# Mutating a nanobody against a SitI3 family protein

Target, a SitI3 family protein from Paenibacillus: MFYLFFLAANCPFHDVKRMVVDLLEGAEIIADSADELGLTTDAYHLTVTEGGDGVKFRSEDYRVSLDVQMWFDLYDGVDGRLNELMRFIGAVMQRHEGDCLLESNGDTAILLRKEQLVIADDSRLNGTQRFPFEHLGVSYRNDRTNVKFD

Starting nanobody (VHH): QVQLVESGGGSVQAGGSLRLSCAASGQPLSNYIVGWFRQAPGKEREGVAALDGYDGETYYADSVKGRFTVSLDNAKNTVYLQMNSLKPEDTALYYCAAQRYRPPNILLSRIYNYWGQGTQVTVSA

Folding the sequences together gives this model.
Amino acid sequence: MFYLFFLAANCPFHDVKRMVVDLLEGAEIIADSADELGLTTDAYHLTVTEGGDGVKFRSEDYRVSLDVQMWFDLYDGVDGRLNELMRFIGAVMQRHEGDCLLESNGDTAILLRKEQLVIADDSRLNGTQRFPFEHLGVSYRNDRTNVKFD
Amino acid sequence: QVQLVESGGGSVQAGGSLRLSCAASGQPLSNYIVGWFRQAPGKEREGVAALDGYDGETYYADSVKGRFTVSLDNAKNTVYLQMNSLKPEDTALYYCAAQRYRPPNILLSRIYNYWGQGTQVTVSA
Repeated sequence: MFYLFFLAANCPFHDVKRMVVDLLEGAEIIADSADELGLTTDAYHLTVTEGGDGVKFRSEDYRVSLDVQMWFDLYDGVDGRLNELMRFIGAVMQRHEGDCLLESNGDTAILLRKEQLVIADDSRLNGTQRFPFEHLGVSYRNDRTNVKFD
Repeated sequence: QVQLVESGGGSVQAGGSLRLSCAASGQPLSNYIVGWFRQAPGKEREGVAALDGYDGETYYADSVKGRFTVSLDNAKNTVYLQMNSLKPEDTALYYCAAQRYRPPNILLSRIYNYWGQGTQVTVSA
């Protein structure tokens, strides 16, 4: 139902907010402050924040230096909502070369970019269908993301 | 940003009671999901109880259901954890945490973005 995306943006947060607004042209902005951007689209609610303990926990777990969290609440009954999520994530990954992490339900890593290696892993998701990584638009390997060693 | 400070920890004998407080500043807790978590030495942090500040709904781990009660005092911007019938197994460092949006698993610690420093609870046999 919800997804967490973490990014090493390595730029001022206002530049991250501008990128998100540009990538989601036509989305309704529902919150905008120094440390938060909230938008709604036809497919999901998106909240973008800088820093916090969620970012710290993932940075420690994966030995990366993440600085932005994106919280996606996908709307029930919207066809293609996962495809829209993948298109957005891929667009962010093309704009920023830093490490990034996508988690399902905040506990299952399904996409990891570390040191330019991109790994997609839907092996721990409940369901009979593959996660739609083909809509990502970025080259990746299918492998496991739960390895904590370099 | 919301800032959280826990208090009320201490030592008590088995069967005793304690009340923990989580005082918030910066933002009203009526806009947040507030969770209580605990971590014993050598164990993973686990969810104990949570309260949705908007609608007042409460949630409990099975291990504490019927013994612990979470509540919100909006006037003091403070969430309480009343712990009754305490057991040695309840010994842990207790944290409160807050998250703006309601997740499907409200007792999952890794989704909470604002945390207190913790208060120690020790229950003697």

The site combines strand residues of the target (including F2, E36, T47, W71 and E103), a helical stretch (D53, G54, F57, R58 and D61) and nearby loops. The binder meets it mainly through CDR3. Numbering is sequential along each chain and follows no antibody scheme.

All structures and mutation effects here come from computational prediction, not measurement. Each mutant is built on the parent sequence, meaning the best design so far.

## Q99E

Problem: Does Q99E make the nanobody bind the target better?

Solution: No, it is predicted to bind worse. Q99 in CDR3 rests against target W71, whereas the mutant has no reliable placement. A new negative charge may be unwelcome at this acid-rich site, but the contacts do not establish the cause. The parent sequence keeps Q99.

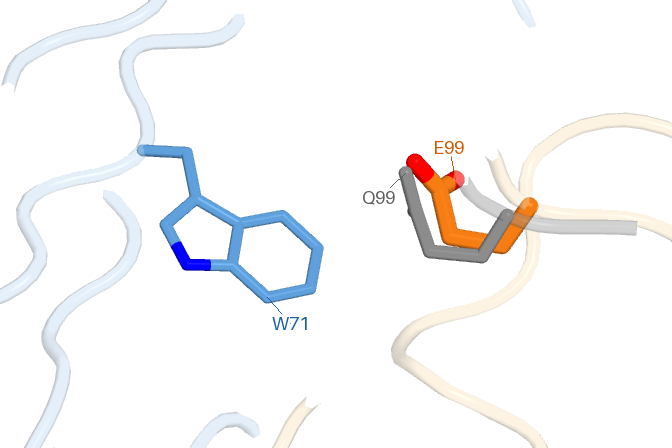
Q99E beside target W71, with the old side chain in gray, the new one in orange and target residues in blue. The close-ups each come from a single predicted structure, whose polar contacts are dashed; the text follows the consensus of the predictions, so the two can differ.

## S109F

Problem: What happens to binding if we go with S109F?

Solution: Predicted binding improves. The small serine in CDR3 makes no lasting contact, while phenylalanine reaches F57 on the target's helix. Pairing these rings probably buries additional nonpolar surface. S109F is carried forward.

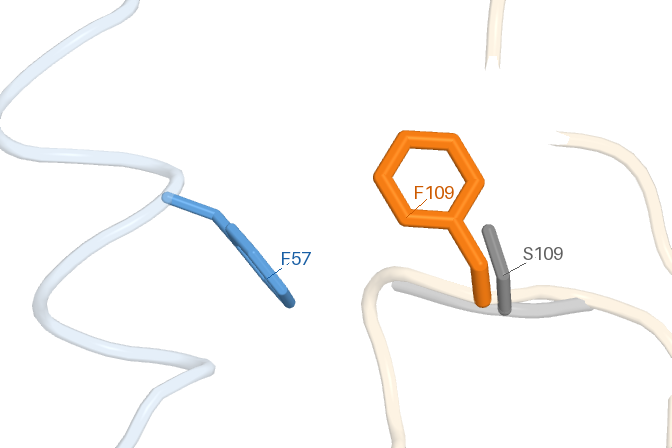
S109F with target F57.

## P104I

Problem: What is the verdict on P104I: tighter, looser or the same?

Solution: Much looser, by prediction. Binder P104 lies against target F2, and with isoleucine no dependable complex emerges. Both residues are nonpolar, so proline's ring shape or its restraint on the CDR3 backbone may be what matters. P104 stays.

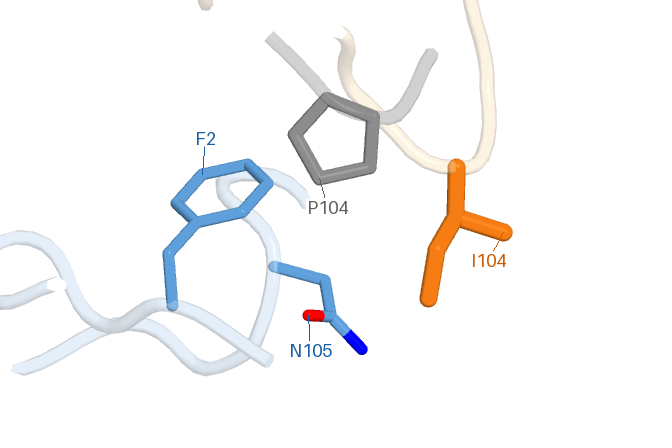
P104I with target F2 and N105.

## R110E

Problem: If we introduce R110E, does binding go down?

Solution: Yes, predicted binding drops sharply. R110 in CDR3 forms salt bridges with target D61 and E103. It also lies along target R58, despite their like charges, and shares a backbone hydrogen bond with it. The mutant cannot be placed with confidence, plausibly because glutamate turns attraction to the two acids into repulsion. R110 is kept.

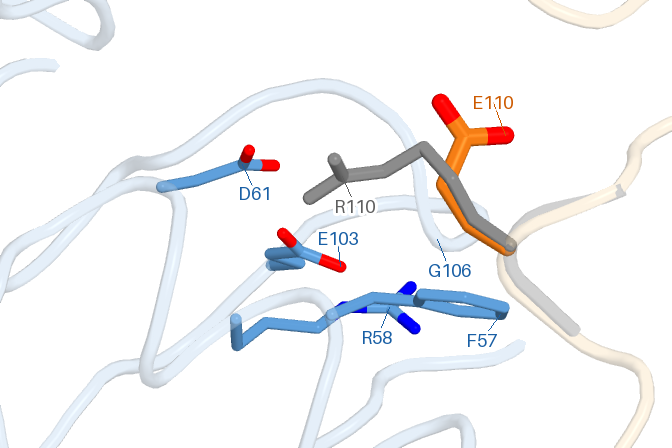
R110E laid onto the parent's pose, with target F57, R58, D61, E103 and G106.

## Y112W

Problem: Is Y112W harmful or helpful to the complex?

Solution: Harmful, in the model. Y112 in CDR3 only grazes target D53, G54 and F57, and tryptophan grazes just the latter two. Such faint contacts explain little, though the larger ring might disturb the loop's own packing. The mutation is dropped.

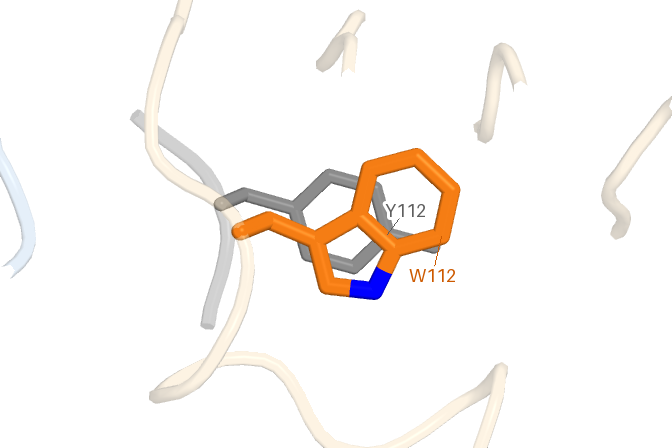
Y112W, with no target residue near enough to be drawn.

## P104W/I111Y/Y114H

Problem: Does P104W/I111Y/Y114H make the nanobody bind better?

Solution: No, it is predicted to bind far worse. In the parent's CDR3, P104 touches target F2, I111 nestles against target F2, W71 and G106, and Y114 brushes target D53. The mutant has no trustworthy binding mode. Tyrosine could crowd the space that I111 fills, but this mutant alone cannot assign the blame. None of the three is kept.

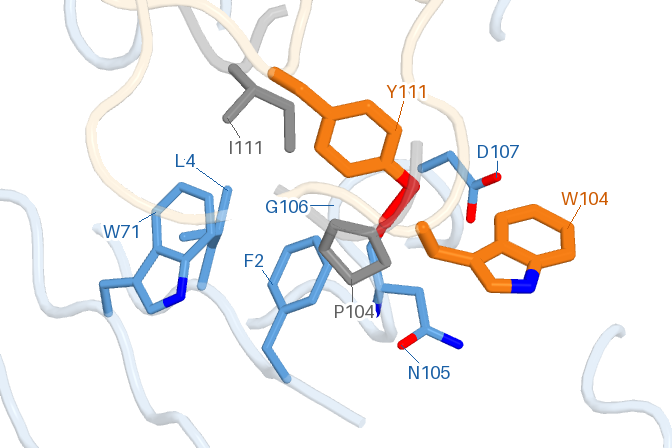
I111Y and P104W with target F2, L4, W71, N105, G106 and D107.

## P104W

Problem: What happens to binding with P104W alone?

Solution: Modelled binding gets weaker. Tryptophan preserves the contact with target F2 and adds one with target N105, yet this apparently does not compensate for losing proline's shape. The smaller isoleucine fares worse still, so bulk alone is not the explanation. The triple mutant's larger loss also suggests that I111Y, Y114H or both add harm there. P104 remains.

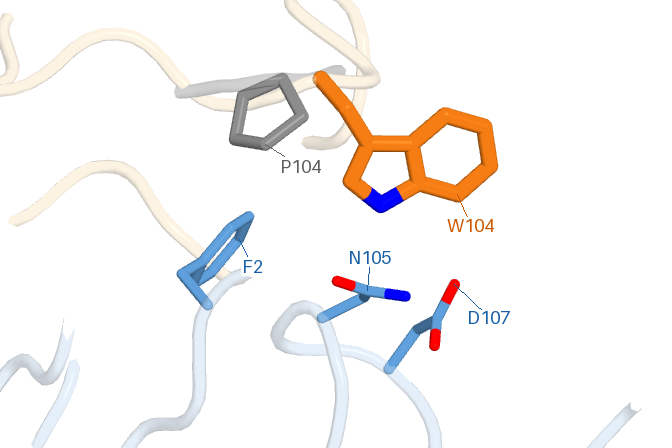
P104W with target F2, N105 and D107.

## Y112Q

Problem: Is binding tighter, looser or the same with Y112Q?

Solution: Far looser, as computed. Binder Y112 only skims the target's helix, yet glutamine leaves the complex without a convincing arrangement. Direct contacts do not account for this. Since tryptophan costs less, an aromatic ring here may support the conformation of CDR3. The parent sequence is unchanged.

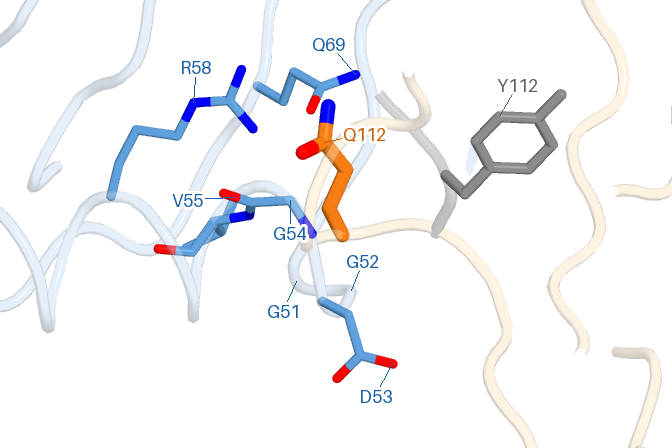
Y112Q laid onto the parent's pose, with target G51, G52, D53, G54, V55, R58 and Q69.

## Y101N

Problem: If we introduce Y101N, does binding go down?

Solution: No, predicted binding goes up. In the current parent, Y101 in CDR3 simply leans on target T47. Asparagine hydrogen-bonds to T47 and sits against target W71, suggesting that a compact polar group suits this part of the strands. Y101N joins the parent sequence.

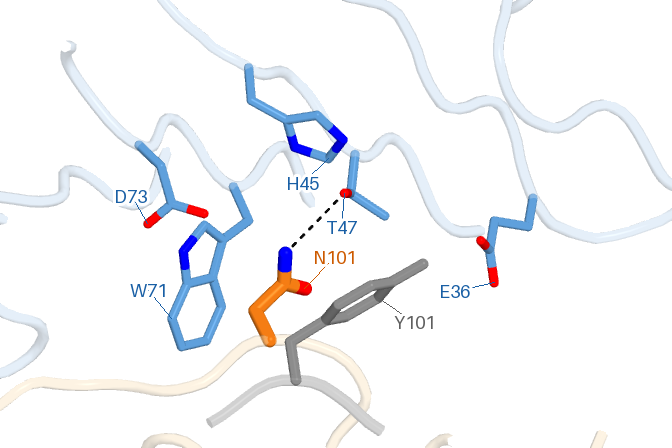
Y101N with target E36, H45, T47, W71 and D73.

## R110E alongside N101

Problem: With binder N101 in place, is R110E harmful or helpful?

Solution: Very harmful, the prediction says. Binder R110 still bridges to target D61 and E103, and here it also hydrogen-bonds to the backbone of target G106. Glutamate again gives no reliable complex, consistent with repulsion that the change at 101 does not offset. R110 stays.

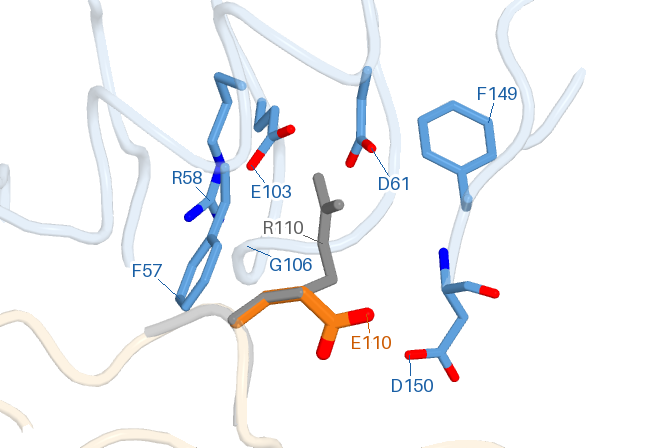
R110E laid onto the parent's pose, with target F57, R58, D61, E103, G106, F149 and D150.

## R100V

Problem: Does R100V make the nanobody bind better?

Solution: No, it is expected to bind worse. R100 in CDR3 forms a salt bridge with target E36. Valine is short and uncharged and holds no steady contact, so the lost charge pair is the likely cost. The mutant is set aside.

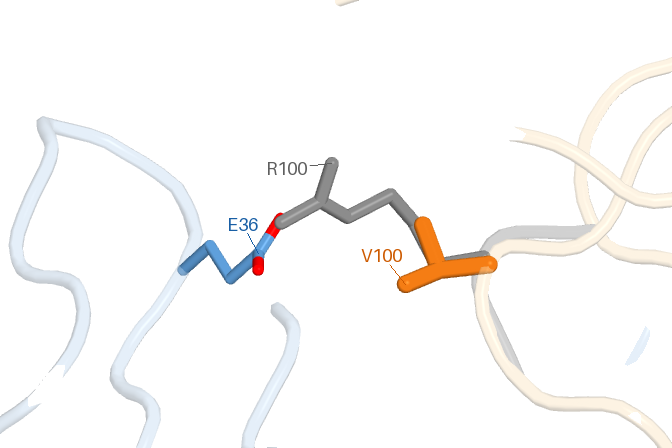
R100V with target E36.

## I33L/R100K/N101H

Problem: What happens to binding if we go with I33L/R100K/N101H?

Solution: It improves in the model. Position 33 in CDR1 has no stable target contact with either side chain. K100 preserves the salt bridge to target E36, while H101 lies against target T47 and W71 without asparagine's hydrogen bond. Nearby, binder N105 gains contact with target F2 and a hydrogen bond to the backbone of the target's own N105. No single mutation can be credited, and all three are carried forward.

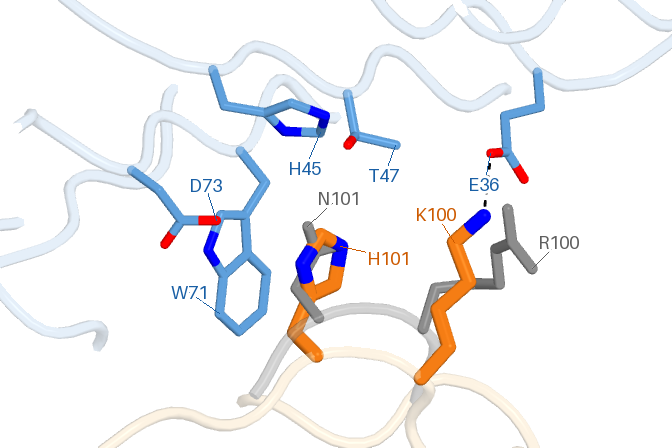
N101H and R100K with target E36, H45, T47, W71 and D73.

## F109S

Problem: What is the verdict on F109S: tighter, looser or the same?

Solution: Looser, by prediction. Returning to serine removes the ring contact with target F57, and the binder's framework residue Q1 also loses its hydrogen bond to target D35. This agrees with S109F, now in a different background. F109 is retained.

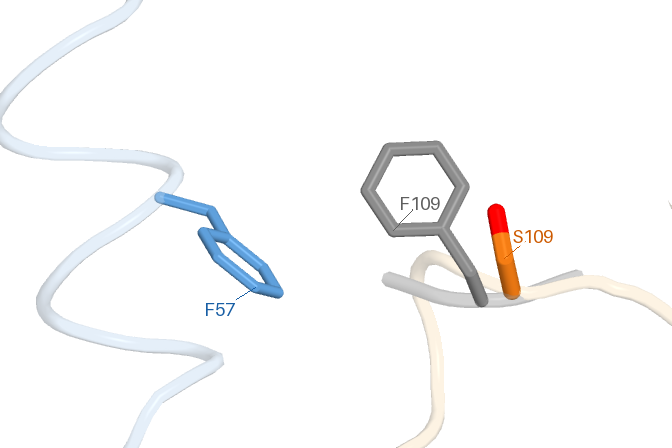
F109S with target F57.

## Q99E alongside K100 and H101

Problem: If we introduce Q99E into this parent sequence, does binding go down?

Solution: No, computed binding goes up. Binder Q99 now only brushes target W71, whereas glutamate settles against it, and binder H101 gains a hydrogen bond to target T47. The same mutation hurts the starting design, so its effect depends on context. The new neighbours at 100 and 101 may let the loop sit differently, though no mutant isolates their role. Q99E is adopted.

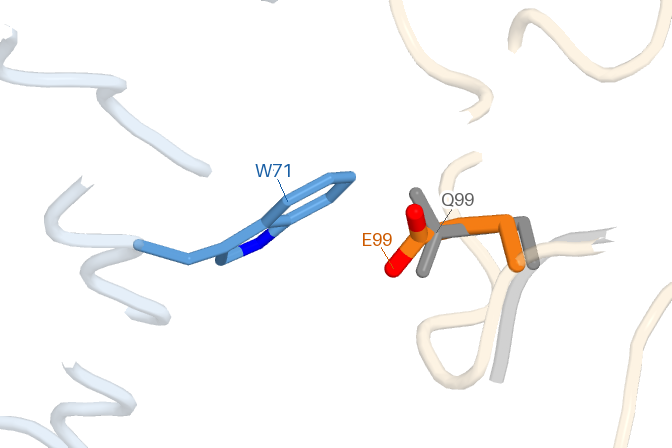
Q99E with target W71.

## R110Q

Problem: Is R110Q harmful or helpful to the complex?

Solution: Harmful, as modelled. Glutamine keeps the backbone hydrogen bond with target R58 but loses the packing there, the salt bridges to target D61 and E103, and the bond to target G106. The penalty is milder than for glutamate in earlier parents, as expected if removing the charge costs less than reversing it. R110 remains.

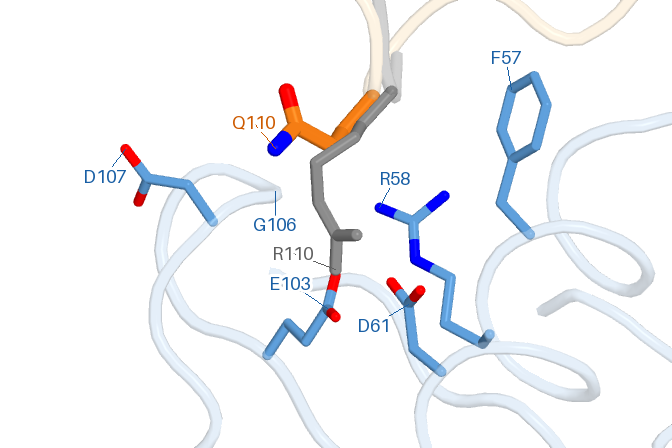
R110Q with target F57, R58, D61, E103, G106 and D107.

## H101V

Problem: Does H101V make the nanobody bind better?

Solution: No, predicted binding is far worse. Valine still touches target W71 but loses both the packing and the hydrogen bond with target T47. Binder N105 also loses its contacts with target F2 and N105, and framework W115 loses its backbone hydrogen bond to target D53. These scattered losses suggest that position 101 helps seat the whole loop. H101 is kept.

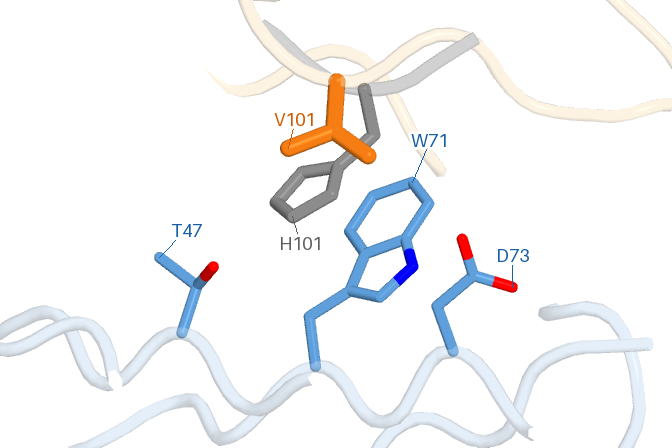
H101V with target T47, W71 and D73.

## The final design

The best design carries I33L/Q99E/R100K/Y101H/S109F. It is predicted to bind far better than the starting nanobody, with a confidently modelled interface.

Final sequence: QVQLVESGGGSVQAGGSLRLSCAASGQPLSNYLVGWFRQAPGKEREGVAALDGYDGETYYADSVKGRFTVSLDNAKNTVYLQMNSLKPEDTALYYCAAEKHRPPNILLFRIYNYWGQGTQVTVSA

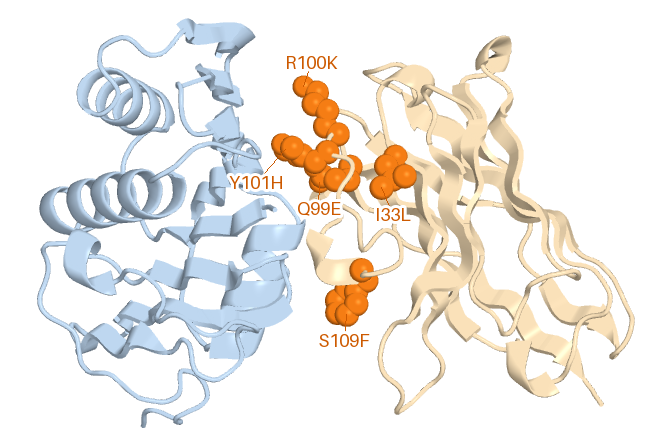
The whole final complex, with the target in pale blue, the binder in pale orange and side chains that differ from the start as orange spheres.

## What this target wants from a binder

The predictions favor positive side chains facing the target's acids: arginine at binder position 110 for D61 and E103, and lysine or arginine at 100 for E36. They also favor covering the target's aromatic rings, with binder F109 and W115 on F57, P104 on F2, and P103 and I111 on F2 and W71. Binder N113 adds hydrogen bonds to the target backbone at D53 and G54. The roles of P103, I111, N113 and W115 rest on modelled contacts, since none is mutated alone.

At binder position 101, the favored side chains are asparagine and histidine, which can hydrogen-bond to target T47 while touching W71. Glutamate at 99 is favored only in the later background, so it should be judged together with its neighbours.

The predictions argue against removing the positive charge at 100 or 110, and especially against reversing it at 110. They also disfavor valine at 101, serine at 109, and the replacements tried for P104 and Y112, which may hold CDR3 in shape.